# Editing a minibinder against a Knr4/Smi1-like domain-containing protein

Target sequence: MEQTKQQIERFLKKIAQKFPTTEAPTTMTDIHLRVSQFSGDLMAFNDEGEEITRCVVEEWIENNDNNFNENITALLRAEALNLKDVIDGLGIMKPYSLVLEDEEGENIAELYVADDDTIIAGDELLPGLEEDLDEFLKKLLP

Starting binder sequence: MLRKILDLGVEYFSKRKGTTTVQVEVFSMKMAQKIKKKMGLTQEQAIRLKDILEDYLLDFVNQ

This is the structural model for those sequences.
């Protein structure tokens, strides 16, 4: 657990190195995290699907826990909050989200919302938003 | 197109009570990001869309 927390914290700091702090951010993207229960990879992508960085979390290699997604959601939320100053300092236009996705890119959970005035970790800010937005797009673009 | 986007945003928040500024801001940003990707908007076009949607919906929810 302590080694896993350190691996995640280094990973989040590597993301921050890719988005240096700036007074007037012009980058518009969320940060999409994906995890492999087989390889133990923790990966980050932008909205365009480009990989930002990755690491291996040794505890997650061939992890067969049936509650894996729930456990890593809770852990990643806790670590994001632990490093809120690092995440809030990314040179990305706010608000932006850290979002957990499955290996196919489908939404699992919103991990953290970076906003100027409010810390939002834990419960979903707008439950079901991703599904609702996908439905809205179908209405706009038949 | 813009009118349809605004109408969908109004529909989304009309079903909610106690909507916060952060919720409108997050909705507006995520909607603009998805439209940017689907329609091939430039980043400046997407930012403009986000600002328009955000301002409109904030006015709506604060009535």
């Amino acid at each position: 657990m302590e080694q896993t927390k350190q691996q995640i914290e280094r990973f989040l700091k590597k993301i921050a190195q890719k988005f240096p702090t700036t007074e007037a951010p012009t980058t518009m993207t969320d940060i999409h995290l994906r995890v492999s229960q087989f390889s133990g990879d923790l990966m980050a992508f932008n909205d365009e699907g480009e990989e930002i960085t990755r690491c291996v979390v040794e505890e997650w290699i061939e992890n067969n826990d049936n509650n894996f997604n729930e456990n890593i959601t809770a852990l990643l939320r806790a670590e994001a909050l632990n490093l809120k100053d690092v995440i809030d300092g990314l040179g990305i236009m706010k608000p932006y989200s850290l979002v957990l996705e499955d290996e196919e890119g489908e939404n699992i959970a919103e991990l953290y919302v970076a906003d100027d005035d409010t810390i939002i970790a834990g419960d979903e800010l707008l439950p079901g938003l991703e599904e609702d937005l996908d439905e809205f797009l179908k209405k706009l673009l038949p | 197109m813009l009118r349809k986007i605004l109408d969908l945003g109004v529909e989304y928040f009309s079903k909610r009570k106690g909507t916060t500024t952060v919720q409108v801001e997050v909705f507006s940003m995520k909607m603009a990001q998805k439209i940017k990707k689907k329609m091939g908007l430039t980043q400046e076009q997407a930012i403009r869309l986000k600002d328009i949607l955000e301002d409109y919906l904030l006015d709506f929810v604060n009535q």

Every structure and outcome here comes from computer prediction, with nothing measured in an assay.

## 1. What does E25R do?

The binder's Glu25, in helix 2, rests against the target's Pro95, close to the like-charged Asp115. With arginine there, predicted affinity increases. Arg25 keeps the proline contact and forms a salt bridge with Asp115, probably turning repulsion into attraction. This variant becomes the parent sequence, on which further edits are made.

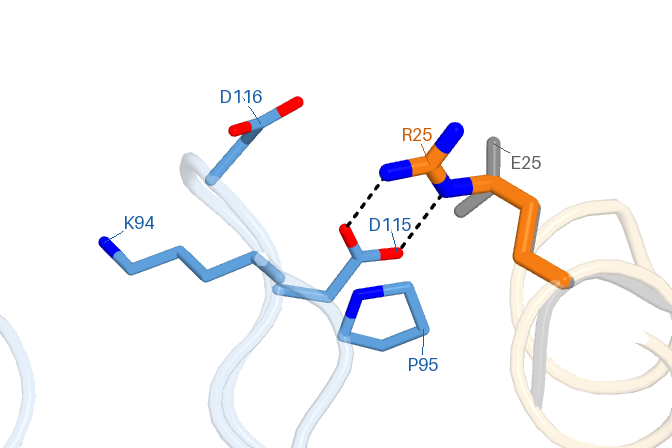
E25R near the target's Pro95 and Asp115, with the old side chain gray, the new one orange and target residues blue. Dashes in these pictures mark polar contacts in a single prediction; the discussion ignores those that don't recur across predictions.

## 2. How does A32P/K37A/A46S fare?

The binder's Ala32 and Lys37 only graze the target's Met28 and Asp47, respectively, while Ala46 in helix 3 lies against Met28. The variant ranks worse. Ser46 retains its contact, but Pro32 and Ala37 make no lasting ones, and the binder's Gln43 lets go of Met28. Proline may distort helix 2, though no edit is isolated.

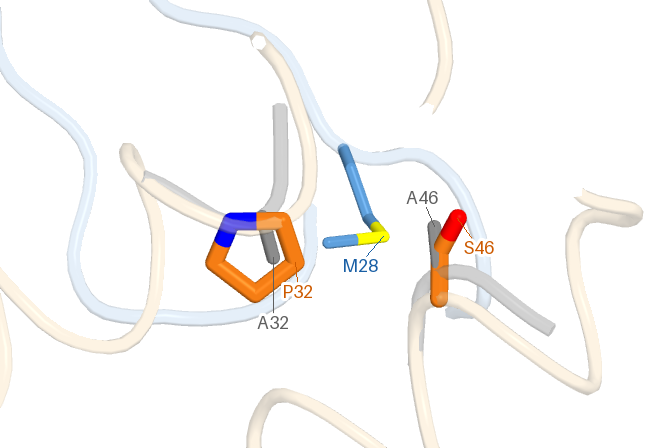
A46S and A32P beside the target's Met28.

## 3. What follows from R16E/K30Y/M31T?

The binder's loop residue Arg16 brushes the target's Pro127. In helix 2, Lys30 pairs with the target's Asp30 and Glu110, hydrogen-bonds to Ser97 and touches Leu129, while Met31 covers Leu133 and Phe136.

Predicted affinity falls sharply, and no reliable binding arrangement emerges. Giving up both a positive charge and a hydrophobic side chain is a plausible cause, but the new contacts cannot be judged.

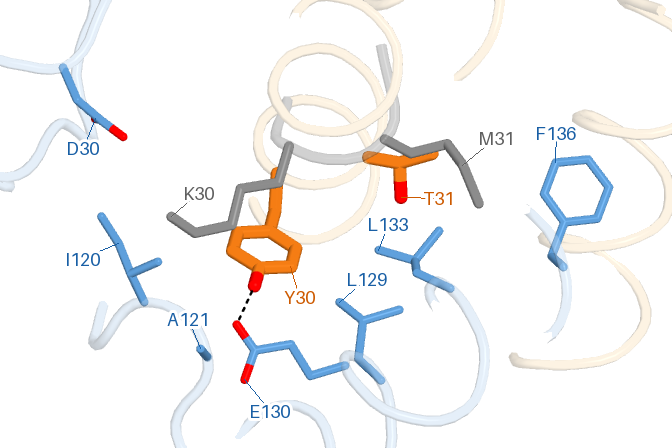
K30Y and M31T with the target's Asp30, Leu129, Leu133 and Phe136.

## 4. Does Q43N make a difference?

In helix 3, the binder's Gln43 hydrogen-bonds to the backbone of the target's Thr26 and Met28, and also leans on Met28. The variant ranks about the same, so the parent sequence stays. The shorter Asn43 keeps only the Thr26 bond, while the binder's Lys50 now meets Met28, perhaps compensating.

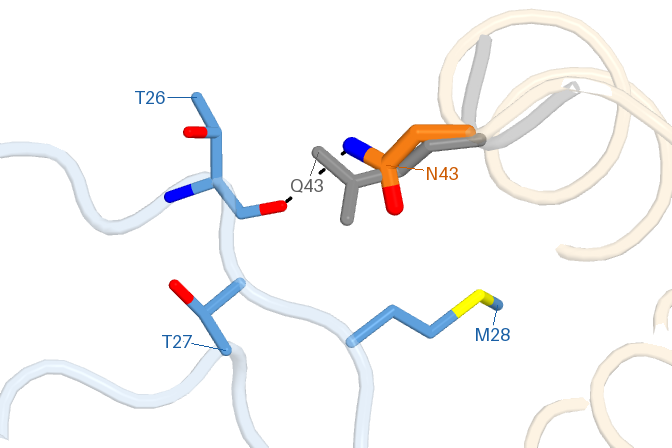
Q43N beside the target's Thr26, Thr27 and Met28.

## 5. How does L8A/Q33R compare?

The binder's Leu8, in helix 1, contacts the target's Phe136 and Leu140. Gln33, in helix 2, touches the target's Met28 and hydrogen-bonds to Asp47. Predicted affinity is higher, and both edits are carried forward.

Ala8 keeps only Phe136, but Arg33 lies along the target's Met28, Thr29 and Asp30 and forms salt bridges with Asp30 and Asp47. Matching this acidic patch is the likelier source of the gain, although the edits are not separated.

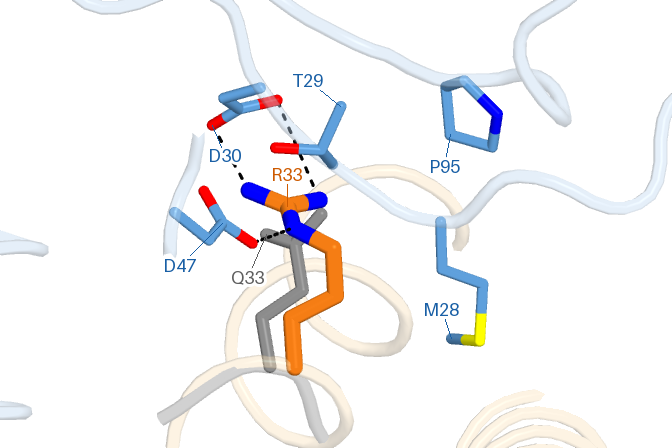
Q33R among the target's Met28, Thr29, Asp30 and Asp47.

## 6. What is the effect of F27V/R33E/K34R?

In binder helix 2, Phe27 sits on the target's Leu129 and Leu133, Arg33 pairs with Asp30 and Asp47, and Lys34 pairs with Glu130 and Asp134. This variant ranks far worse. Arg34 preserves the lysine's contacts, but Val27 no longer reaches Leu133, and Glu33 brings negative charge to the aspartates. Repulsion and thinner packing may both contribute.

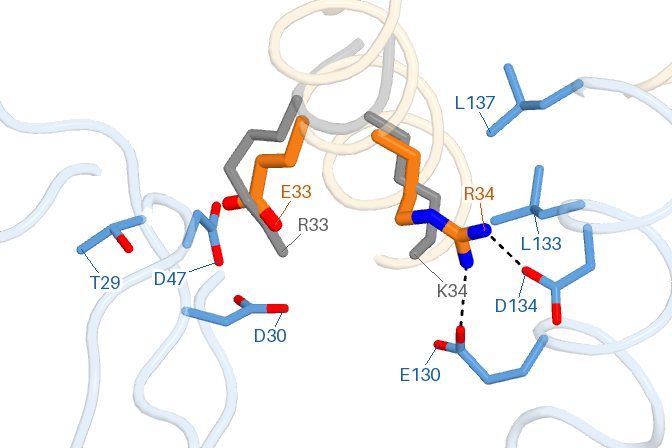
R33E and K34R with the target's Asp30, Asp47, Glu130 and Asp134.

## 7. What happens with M39A?

The binder's Met39, late in helix 2, makes only glancing contact with the target's Leu141. Predicted affinity is essentially unchanged, and the edit is not kept. Ala39 grazes the same leucine, suggesting that the longer side chain adds little.

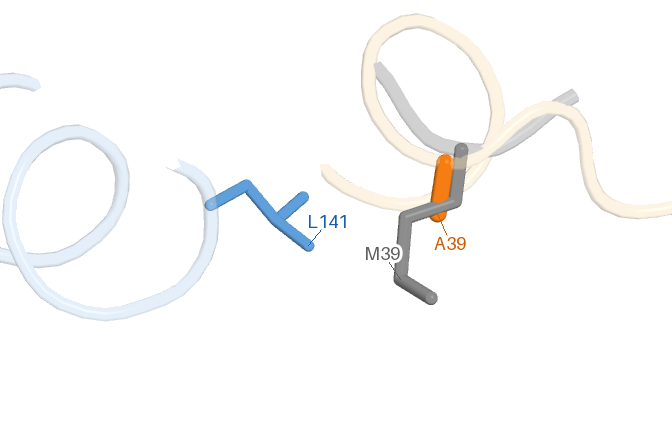
M39A near the target's Leu141.

## 8. Where does K37E/K38R lead?

The binder's Lys37 hydrogen-bonds to the backbone of the target's Asp47, and Lys38 rests on Leu141. Predicted affinity decreases. Arg38 adds contact with the target's Leu137, but Glu37 finds no stable partner. Glutamate cannot donate the lost hydrogen bond and may suit this acidic loop poorly, though either edit could be responsible.

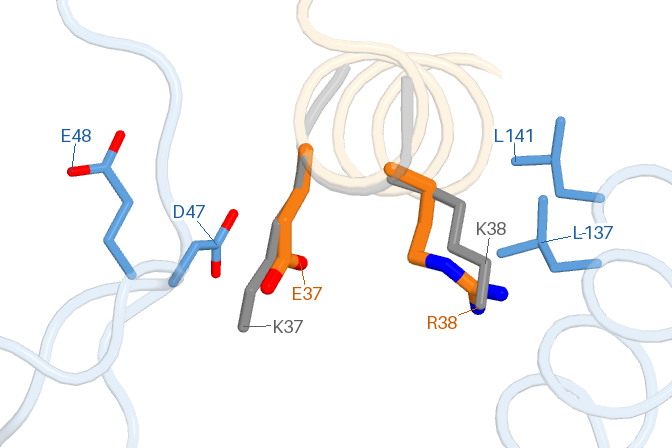
K38R and K37E with the target's Asp47, Glu48, Leu137 and Leu141.

## 9. What does R33Y/K38R change?

The binder's Arg33 bridges the target's Asp30 and Asp47, while Lys38 touches Leu141. The result ranks worse than the parent sequence. Arg38 keeps the leucine contact. Tyr33 lies against the target's Met28 and Asp47 and hydrogen-bonds to Glu48, but this neutral ring probably cannot make up for the missing salt bridges. K38R may share the cost.

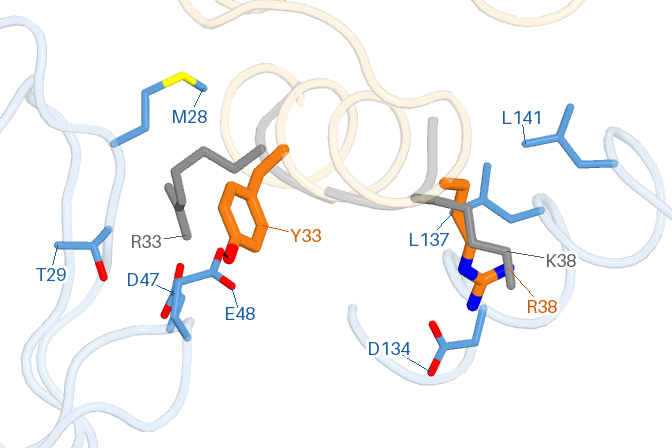
R33Y and K38R with the target's Met28, Asp47, Glu48 and Leu141.

## 10. How does I5M/K30Y/I47V perform?

The binder's Ile5 touches the target's Phe136, and its Ile47 touches Met93. Binder Lys30 engages the target's Asp30, Ser97 and Leu129. Here predicted affinity is much lower.

Met5 and Val47 keep the old contacts, with Val47 adding the target's Met28. Tyr30 settles on Leu129 and Leu133 without the lysine's polar bonds. The binder's Phe27 also loses Leu133 and Lys34 loses its salt bridges, so the ring may be disturbing its neighbours.

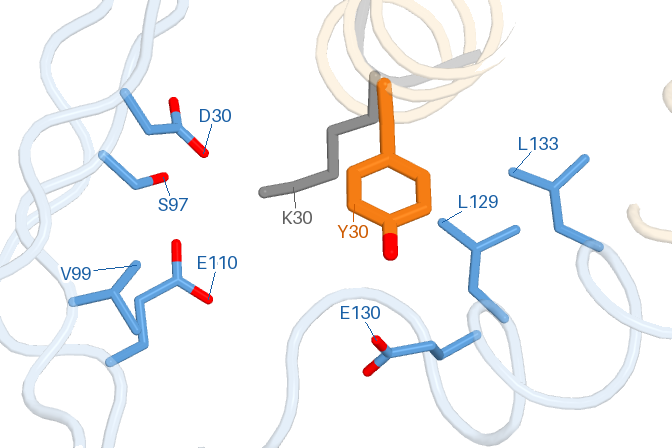
K30Y among the target's Asp30, Ser97, Leu129 and Leu133.

## 11. Does A46G matter?

The methyl group of the binder's Ala46 sits against the target's Met28. The ranking hardly moves, and the parent sequence is retained. Gly46 scarcely reaches Met28, which suggests that this small contact is dispensable.

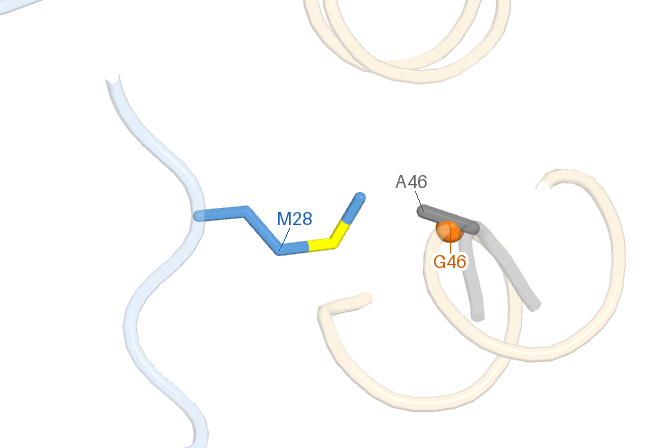
A46G next to the target's Met28.

## 12. What does K30Y do alone?

The binder's Lys30 makes a salt bridge with the target's Asp30, hydrogen-bonds to Ser97 and lies along Leu129. Predicted affinity drops steeply, and the binder cannot be placed with confidence. This edit alone is therefore enough for a large loss, and it could explain variants 3 and 10. The site seems to need a slender, positively charged side chain.

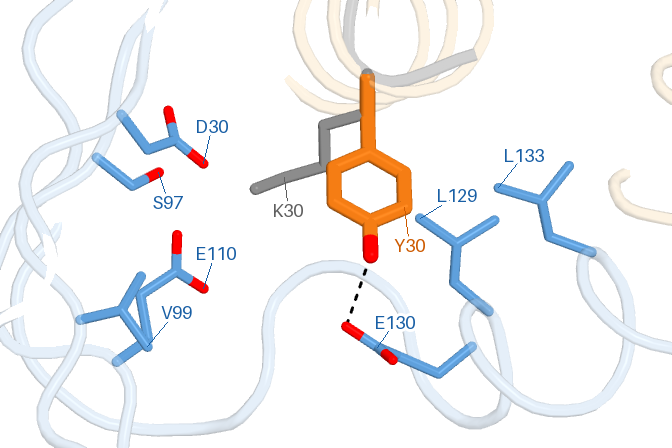
K30Y with the target's Asp30, Ser97, Glu110 and Leu129.

## 13. What comes of V26Y/K38Y/A46W?

The binder's Val26 nestles among the target's Pro95, Leu125 and Leu126, while Lys38 meets Leu141 and Ala46 meets Met28. With aromatic rings at these positions, the variant ranks far worse.

Tyr38 and Trp46 keep the same partners. Tyr26 leaves Pro95, reaches the target's Ser97, Val113 and Leu129, and hydrogen-bonds to Glu110. These added contacts do not explain the loss. Crowding is possible, since helix 1 also loses some contacts.

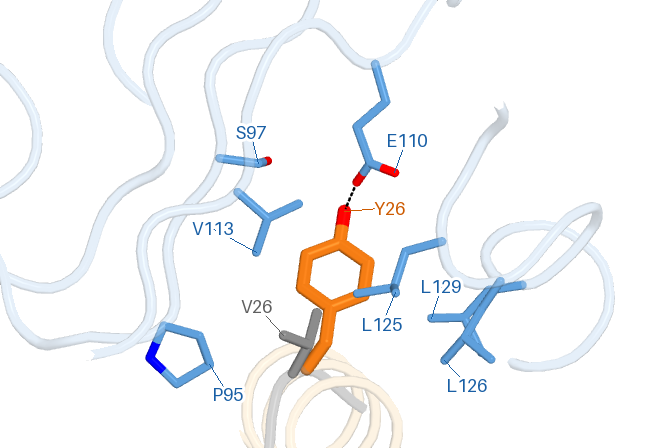
V26Y among the target's Pro95, Ser97, Glu110, Val113 and Leu125.

## 14. How does A8L/M31F/M39A turn out?

The binder's Ala8 touches the target's Phe136, Met31 covers Leu133 and Phe136, and Met39 skims Leu141. Predicted affinity increases, making this the new parent sequence.

The restored Leu8 and the new Phe31 both keep the existing contacts and extend to the target's Leu140, while the binder's Glu11 gains a salt bridge with Lys139. Ala39 still only skims Leu141 and was neutral alone. Fuller coverage of the target's hydrophobic helix face probably accounts for the gain, but the credit cannot be divided between Leu8 and Phe31.

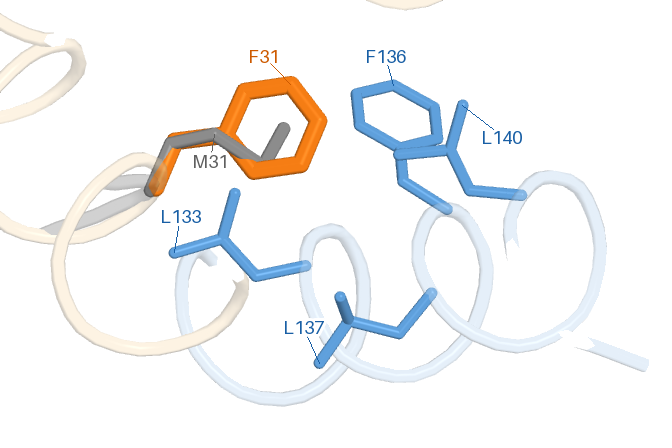
M31F against the target's Leu133, Phe136, Leu137 and Leu140.

## 15. What results from V22A/F27Y/M29Q?

Along binder helix 2, Val22 contacts the target's Thr118 and Leu125, Phe27 contacts Leu129, Leu133 and Phe136, and Met29 contacts Met28, Met93 and Pro95. The variant ranks worse.

Ala22 makes only faint contacts, and Tyr27 keeps the ring's partners. Gln29 hydrogen-bonds to the backbone of the target's Met93 and Pro95 but stops packing against the methionines. Reduced hydrophobic contact may outweigh the new bonds, though no edit is tested alone.

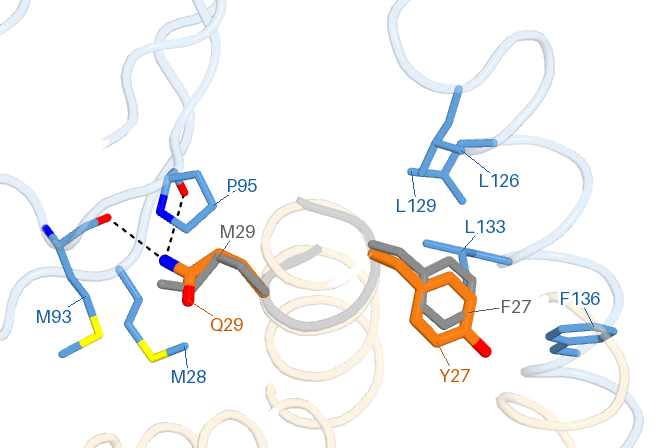
F27Y and M29Q with the target's Met93, Pro95, Leu129, Leu133 and Phe136.

## 16. What does L8T/M29Y/R33L do?

The binder's Leu8 lies on the target's Phe136 and Leu140, Met29 on Met28, Met93 and Pro95, and Arg33 pairs with Asp30 and Asp47. Predicted affinity is far lower, with no dependable pose from which to read new contacts. Leucine cannot form the arginine's salt bridges, threonine offers less hydrophobic surface and tyrosine may fit poorly, so any of these edits could contribute.

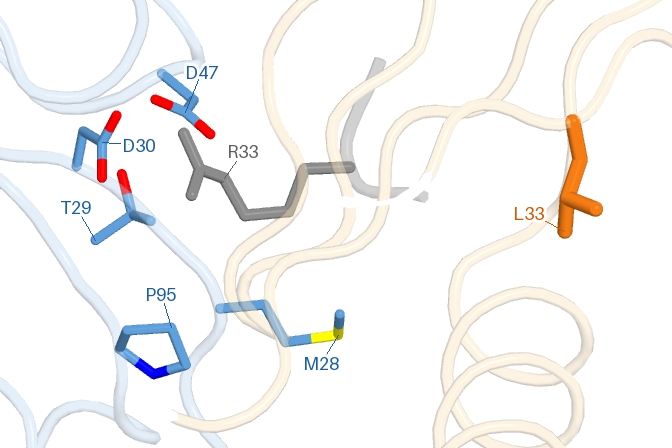
R33L overlaid on the parent's pose, near the target's Met28, Asp30 and Asp47.

## What does this target want from a binder?

Variant 14 is the best overall. It carries E25R/M31F/Q33R/M39A relative to the start, ranks far better than that design and has a confidently predicted interface.

Final binder sequence: MLRKILDLGVEYFSKRKGTTTVQVRVFSMKFARKIKKKAGLTQEQAIRLKDILEDYLLDFVNQ

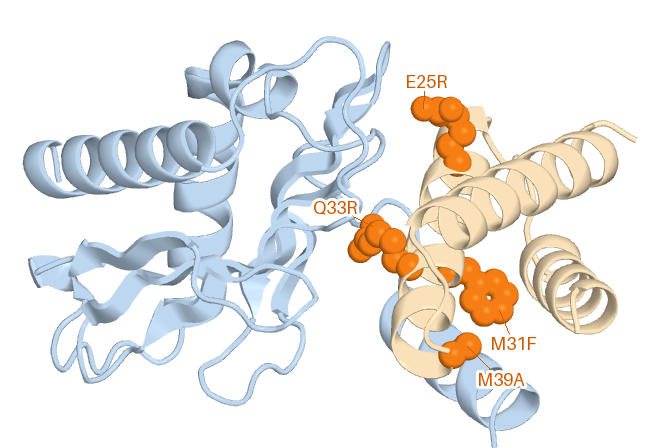
The final complex, with the target pale blue, the binder pale orange and side chains that differ from the start as orange spheres.

The predictions favor positive charge along binder helix 2, facing the target's acidic residues: Arg25 at Asp115, Lys30 at Asp30, Arg33 at Asp30 and Asp47, and Lys34 at Glu130 and Asp134. Positions 25 and 30 have the most direct evidence, because each was edited alone.

They also favor hydrophobic side chains in two areas. The binder's Leu8, Phe27 and Phe31 cover the target helix bearing Leu129, Leu133, Phe136 and Leu140. The binder's Val22, Val26 and Met29 fit the surface around the target's Met28, Met93, Pro95 and Leu125. Binder positions 39, 43 and 46 each tolerate a smaller side chain.

The predictions argue most clearly against tyrosine at binder position 30 and glutamate at 25. More tentatively, since the edits came in groups, they disfavor removing the positive charge at 33 or 37, putting proline inside helix 2, and placing bulky rings at 26, 38 and 46 together.